Target, a bacterial DUF433 domain-containing protein: MESQPGVCGGEACIVRTRIPVWVLVQARRLNTSEADLLLAYPTLRAEDLANAWAYHRSHPEEIERQIQANEAA

Starting nanobody, numbered sequentially along its chain: QVQLVETGGGLVQTGGSLRLSCKASGRNGILITMGWFRQAPGKERDFVAKIGLATGRITYADSVKGRFTISRDNASNMVYLLMNNLKPEDTAVYYCAAEALVLTSSGGLKREEYWGQGTQVTVSS

This is the structural model for those sequences.
């Protein structure tokens, strides 16, 4: 059983870091590498990214809705 | 720190066209949107156009709809503004702007606005 991200203010997140999953997905759509993500967010670990990608694969509509809402704000 | 650099401004006659470019660089933020604002002498800075970088969703100010086109190239971190059918009232300094999420010292995320230095567009009658 893989760990899942927790919830931060109603959004799935890497709880230890409070980074929402949609933020990580946004970065990957903009061609930010995993190495660069780990540099930009020093509290992240590689396993956190793997968990985020697994969450995105199982919840694609939730993550897309969050990206759209945050780009519209 | 995100840095924005505009190019493509200049002098053009009424009815002419210009293409502005904005390159985003830097490592310490996740870009959300990029866009263009403009400021004429003695006026407030006005919104022109923005684009959502992940979705491609576009918003234009009413005064430029049908004449200006915003586009993006995520591979190069570039955003463009193609300005057609220019009028003297389009004369302004055009600023590239971006919203990004950056990590705070307290470990949270903060939306930050970044601005370029501006590029002058002058439309002569």
């Amino acid at each position: 059983m893989e760990s899942q991200p927790g919830v931060c203010g109603g959004e799935a997140c890497i709880v230890r870091t409070r980074i929402p999953v949609w933020v990580l997905v946004q970065a990957r759509r903009l061609n930010t590498s995993e190495a660069d993500l780990l540099l930009a967010y020093p509290t992240l670990r590689a396993e956190d990214l793997a968990n985020a990608w697994a969450y995105h694969r199982s919840h694609p509509e939730e993550i897309e809705r969050q990206i759209q809402a945050n780009e519209a704000a | 720190q995100v840095q924005l650099v505009e190019t493509g401004g200049g002098l053009v006659q009424t009815g002419g066209s210009l293409r502005l470019s904005c390159k985003a660089s830097g490592r310490n933020g996740i870009l959300i949107t990029m866009g263009w604002f403009r400021q004429a002498p003695g006026k407030e800075r006005d919104f022109v156009a923005k684009i959502g970088l992940a979705t491609g969703r576009i918003t234009y100010a009413d005064s430029v709809k049908g004449r200006f086109t915003i586009s993006r190239d995520n591979a190069s971190n570039m955003v463009y503004l193609l300005m057609n059918n220019l009028k003297p009232e389009d004369t302004a300094v055009y600023y590239c702007a971006a919203e990004a999420l950056v990590l705070t010292s307290s470990g949270g995320l903060k939306r930050e606005e970044y601005w370029g230095q501006g590029t002058q567009v002058t439309v002569s009658s």

All structures and binding outcomes here come from computation, not from measurement.

## Variant 1: positions 103 and 109

With phenylalanine in place of Leu103 and valine in place of Leu109 in the binder's CDR3, binding should strengthen over the starting design. Leu103 rests only against target Tyr41, whereas the broader ring also covers target loop residues Ile19, Pro42 and Thr43. The shorter Val109 keeps target Val23 but gives up Tyr41. Wider packing plausibly helps, though neither mutation is tested alone. Both carry forward into the reference, the best design so far.

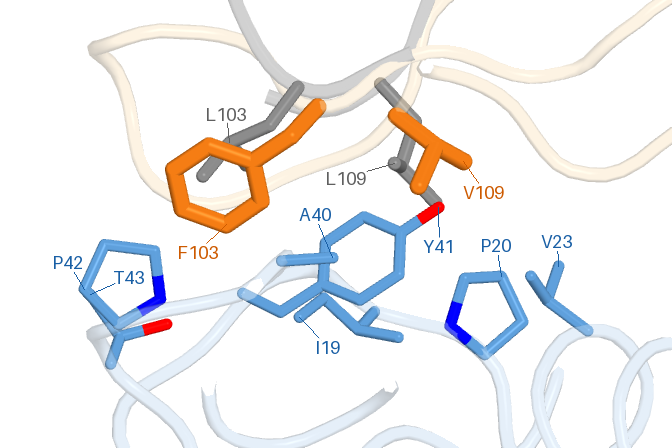
Phenylalanine in place of Leu103 and valine in place of Leu109 (old side chains gray, new orange), with target Ile19, Val23, Tyr41, Pro42 and Thr43 in blue. In every panel, a dashed line is a polar contact in that particular model; some don't hold up in repeat predictions, and the text doesn't count them.

## Variant 2: positions 32 and 53

The predicted effect of aspartate in place of Ile32 and proline in place of Leu53, judged against the reference, is reduced binding. Asp32 trades packing against target Glu71 for hydrogen bonds to target Gln26 and Asn70. Pro53, lacking an amide hydrogen, loses the backbone bond to Glu71, and binder Leu31 loses its own to Gln26. These backbone bonds may be worth more than the new contacts.

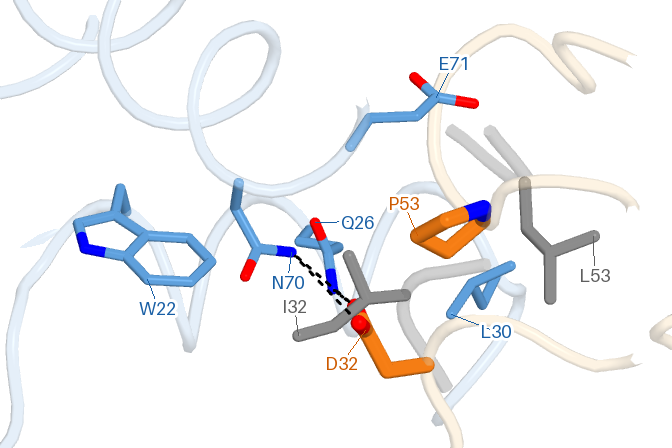
Aspartate in place of Ile32 and proline in place of Leu53, with target Gln26, Leu30, Asn70 and Glu71.

## Variant 3: positions 107 and 108

The variant with leucine in place of Gly107 and alanine in place of Gly108 looks, as modelled, like a worse binder than the reference. Gly107's backbone hydrogen bond to target Arg18 disappears, Leu107 only grazes target Thr17, and Ala108 finds no lasting contact. This stretch of CDR3 may need some of glycine's flexibility.

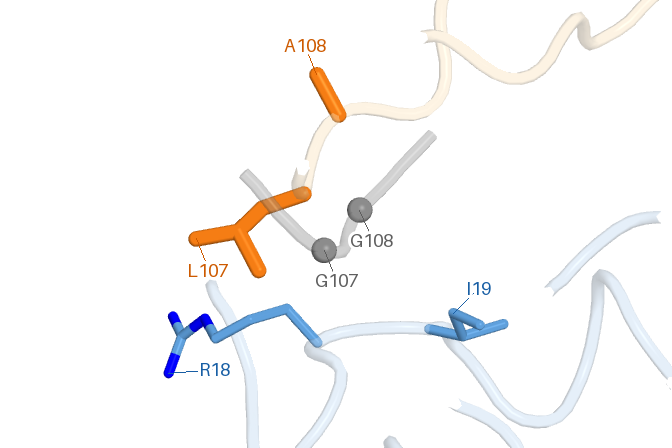
Leucine in place of Gly107 and alanine in place of Gly108, with target Arg18 and Ile19.

## Variant 4: position 50

With proline in place of Lys50 in CDR2, predicted binding is reduced. The lysine only brushes target Glu71, Ala72 and Ala73, and proline makes no stable contact. Binder Ile30, Ile32 and Phe103 each lose a packing partner, which suggests that proline disturbs how the loops are held.

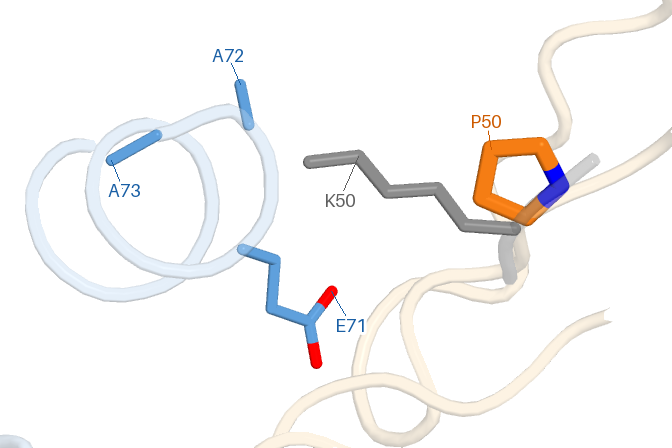
Proline in place of Lys50, with target Glu71, Ala72 and Ala73.

## Variant 5: positions 32 and 33

In silico, glycine in place of Ile32 and alanine in place of Thr33 should lower affinity sharply. Both original CDR1 side chains lie against Glu71 on a target helix, and their small replacements hardly reach it. The pair probably removes too much bulk from this patch.

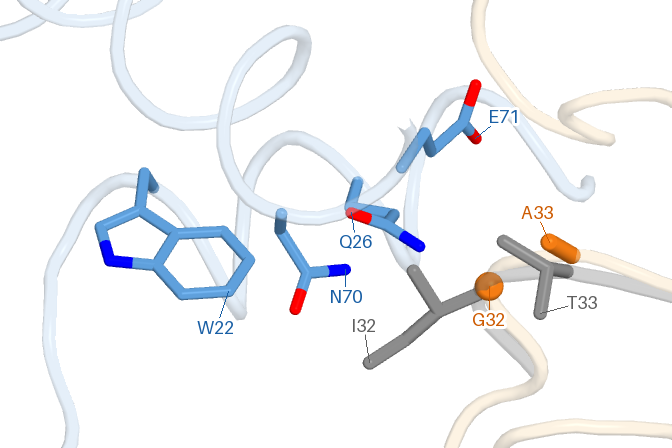
Glycine in place of Ile32 and alanine in place of Thr33, with target Gln26, Asn70 and Glu71.

## Variant 6: position 111

When glutamate is put in place of Arg111 in CDR3, binding should weaken. Arginine hydrogen-bonds to the backbone of target Asn70, while glutamate only skims that residue. A likely cause is that the shorter, acidic side chain cannot donate a hydrogen bond to a backbone carbonyl.

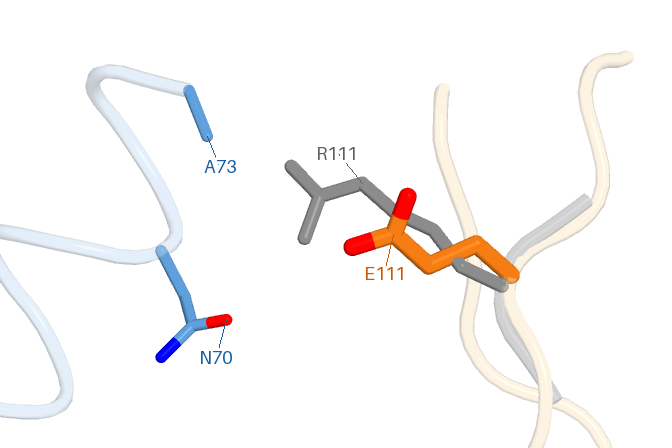
Glutamate in place of Arg111, with target Asn70 and Ala73.

## Variant 7: positions 32 and 108

The computed effect of tyrosine in place of Ile32 and glutamate in place of Gly108 is a large reduction in binding. Tyr32 keeps target Glu71 and adds Asn70, while Glu108 has no steady partner. Backbone hydrogen bonds from binder Leu31 to target Gln26 and from binder Gly107 to target Arg18 both break, so accommodating the larger residues may displace the loops.

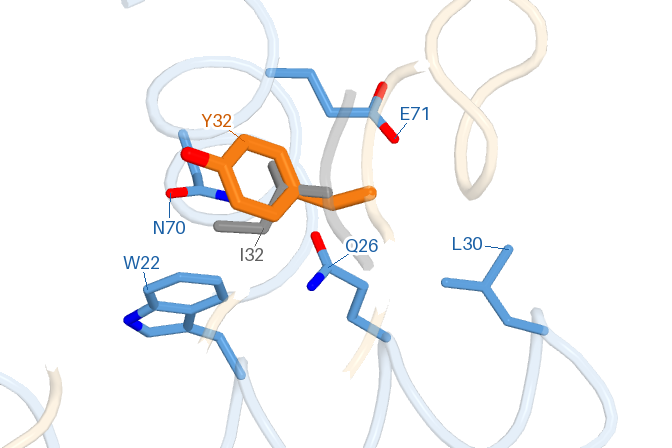
Tyrosine in place of Ile32, with target Trp22, Gln26, Asn70 and Glu71.

## Variant 8: positions 27 and 30

The variant with histidine in place of Arg27 and tyrosine in place of Ile30 looks like a far worse binder than the reference in the prediction. Beforehand, binder Arg27 has no stable contact, and Ile30 fits against target Gln26, Ala27 and Tyr41. Tyrosine might be too large there, but the variant cannot be placed reliably on the target, so contacts cannot explain the result.

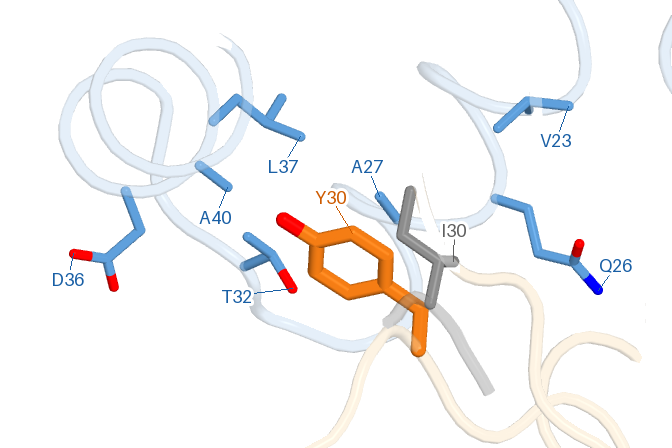
Tyrosine in place of Ile30, with target Val23, Gln26 and Ala27.

## Variant 9: position 53

With methionine in place of Leu53 in CDR2, predicted binding is enhanced. Both residues lie against target Leu30 and form a backbone hydrogen bond to target Glu71, so the local contacts do not explain the gain. The flexible, unbranched methionine may let neighbours settle, since binder Ile32 regains target Trp22 and Gln26, although some packing is lost elsewhere. This becomes the reference.

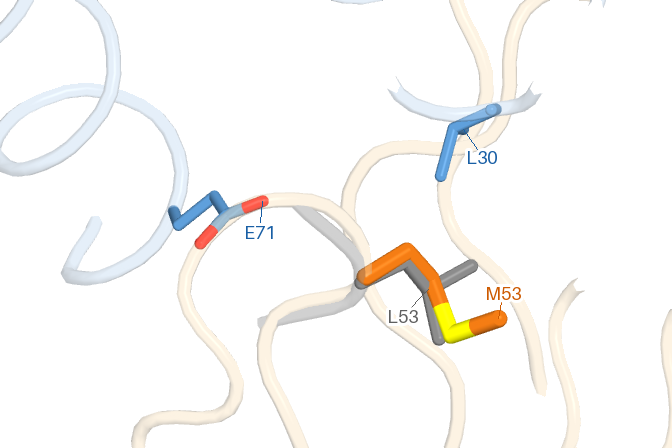
Methionine in place of Leu53, with target Leu30 and Glu71.

## Variant 10: position 55

In silico, arginine in place of Thr55 in CDR2 should lower affinity greatly. Threonine nestles against target Glu71 and hydrogen-bonds to it through both backbone and side chain. Arginine keeps only the backbone bond there, reaching instead to target Gln68 and a salt bridge with Glu64. That bridge appears to be a poor substitute for the hydroxyl's close fit.

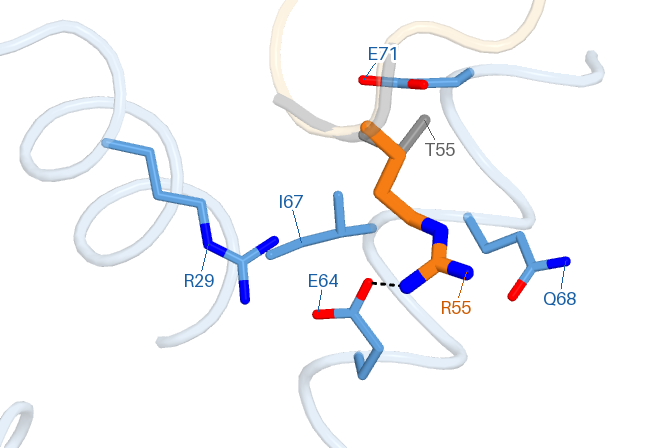
Arginine in place of Thr55, with target Glu64, Gln68 and Glu71.

## Variant 11: positions 30 and 32

When CDR1 carries glutamine in place of Ile30 and leucine in place of Ile32, binding should strengthen. Ile30 offers only packing, against target Gln26 and Ala27. Gln30 keeps Ala27 and hydrogen-bonds to the target's Gln26, Tyr41 and Val23 backbone. Leu32 retains target Trp22 and Glu71 and exchanges Gln26 for Asn70.

An amide that both donates and accepts seems well suited to this partly polar site, though the credit belongs to the pair. This becomes the reference, despite losing the bond from binder Gly107 to target Arg18.

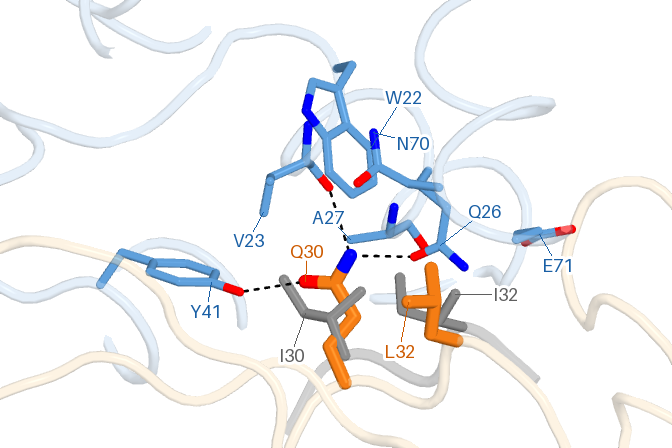
Glutamine in place of Ile30 and leucine in place of Ile32, with target Trp22, Val23, Gln26, Tyr41 and Glu71.

## Variant 12: positions 54 and 57

Against the reference, the expected effect of leucine in place of Ala54 and proline in place of Arg57 is a steep reduction in binding. Leu54 adds target Leu30 and Ile67, and Pro57 presses on target Glu71 and Ala72, where arginine made little contact. However, binder Met53 and Thr55 lose their packing against Leu30 and Glu71, respectively. The added bulk and rigidity may unseat CDR2.

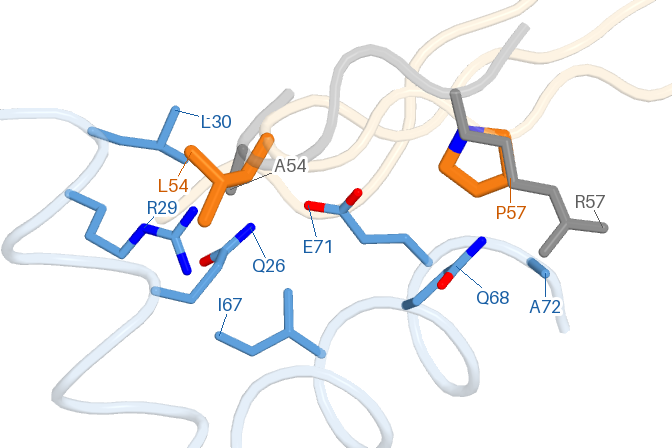
Leucine in place of Ala54 and proline in place of Arg57, with target Leu30, Ile67, Glu71 and Ala72.

## Variant 13: positions 30 and 33

The modelled variant with isoleucine in place of Gln30 and histidine in place of Thr33 looks like a worse binder than the reference. Isoleucine occupies the same patch without glutamine's hydrogen bonds. His33 still meets target Glu71, but binder Leu32 loses both that residue and target Asn70. Either loss could contribute.

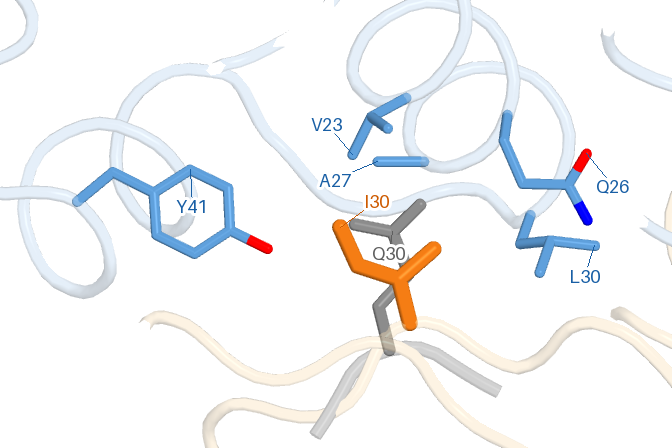
Isoleucine in place of Gln30, with target Val23, Gln26, Ala27 and Tyr41.

## Variant 14: position 103

With methionine in place of Phe103, predicted binding is essentially unaltered. Methionine lets go of target Ile19 but still covers Tyr41, Pro42 and Thr43, suggesting that hydrophobic reach matters more here than an aromatic ring. The reference keeps phenylalanine.

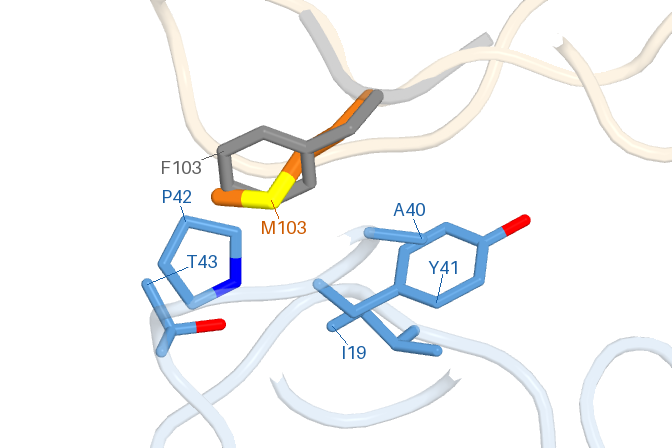
Methionine in place of Phe103, with target Ile19, Tyr41, Pro42 and Thr43.

## Variant 15: positions 33 and 55

In silico, leucine in place of Thr33 and aspartate in place of Thr55 should lower affinity severely. Both threonines contact target Glu71 in the reference, and aspartate would replace a hydrogen-bond donor with a like charge. Repulsion is only a conjecture, because the variant has no dependable binding geometry.

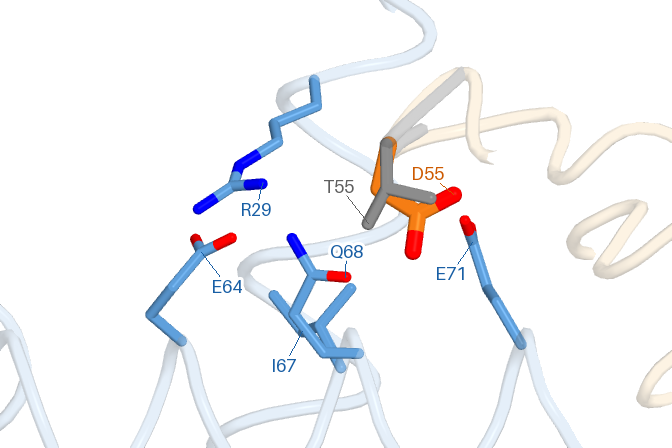
Aspartate in place of Thr55, laid onto the reference pose, with target Glu64, Ile67, Gln68 and Glu71.

## Variant 16: positions 55 and 101

With valine in place of both Thr55 and Leu101, binding should weaken greatly. Val55 matches threonine's shape and keeps its packing, but has no hydroxyl to bond to target Glu71. In CDR3, Val101 holds target Val23 but falls short of Trp22. The result again points to the hydroxyl, although the lost tryptophan contact may matter too.

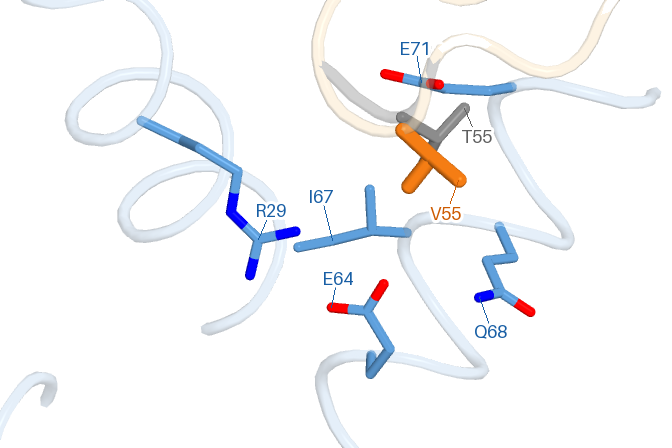
Valine in place of Thr55, with target Ile67, Gln68 and Glu71.

## Variant 17: position 108

The predicted effect of aspartate in place of Gly108 on binding is about neutral. A glancing contact with target Arg18 becomes a salt bridge. The cost of stripping water from the charges, or of restricting the loop, may cancel the benefit. The reference keeps glycine.

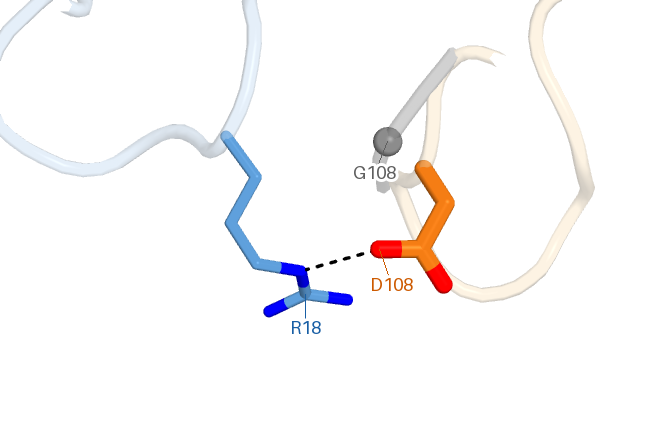
Aspartate in place of Gly108, with target Arg18.

## Variant 18: positions 31 and 50

The variant with phenylalanine in place of Leu31 and histidine in place of Lys50 looks, by computation, like a worse binder than the reference. Phe31 preserves the backbone hydrogen bond to target Gln26. In this reference Lys50 bonds to the backbone of target Ala72, whereas the shorter histidine only brushes Glu71. That may explain the decline, though Phe31 could share in it.

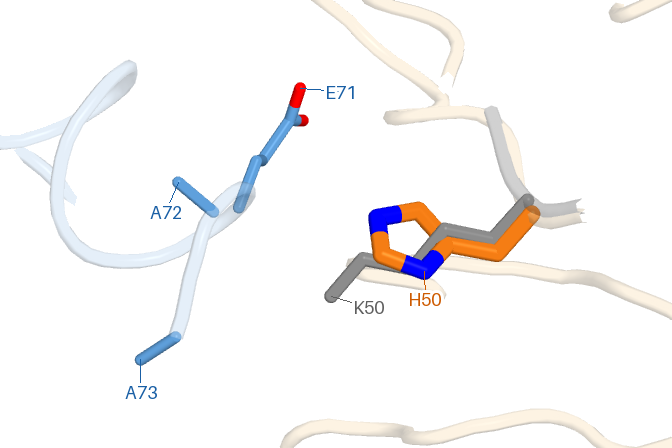
Histidine in place of Lys50, with target Glu71, Ala72 and Ala73.

## The resulting design

Variant 11 is the best overall and is predicted to bind far better than the starting nanobody. It carries the new residues Gln30, Leu32, Met53, Phe103 and Val109.

Final sequence: QVQLVETGGGLVQTGGSLRLSCKASGRNGQLLTMGWFRQAPGKERDFVAKIGMATGRITYADSVKGRFTISRDNASNMVYLLMNNLKPEDTAVYYCAAEALVFTSSGGVKREEYWGQGTQVTVSS

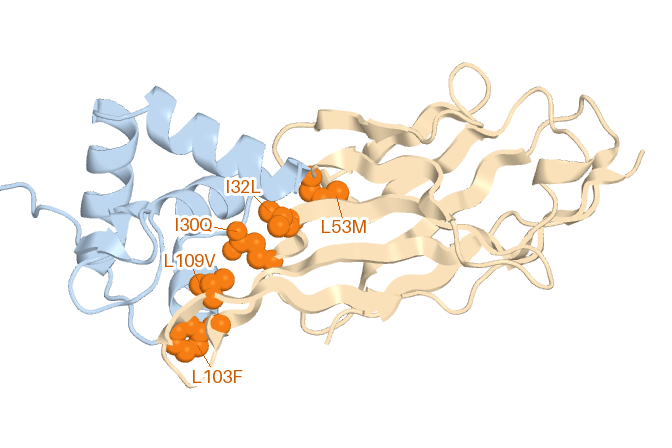
The whole final complex, with the target pale blue, the binder pale orange and side chains that differ from the start as orange spheres.

## What the target wants

The predictions favor a binder that grips the target's helices around Gln26 and Glu71 and covers the loop at Tyr41. In the binder's CDR1, they favor a hydrogen-bonding amide at 30 paired with a medium aliphatic residue at 32, and threonine retained at 33. In CDR2, they favor methionine at 53, a small residue at 54 and especially threonine at 55, all three with backbone bonds to target Glu71. In CDR3, they favor leucine at 101 against target Trp22 and Val23, and a far-reaching hydrophobic residue at 103. Long donors at binder positions 50 and 111 suit the backbone near the target's C-terminus.

The predictions argue against losing the binder's Thr55 hydroxyl, putting proline in CDR2 or reversing the charge at 111. Tyrosine at 30 or 32, shrinking 32 and 33, and replacing both glycines at 107 and 108 also fare poorly, though each is seen only in a double mutant. Neither new salt bridge improves predicted binding, so avoid trading a well-placed hydrogen bond for one.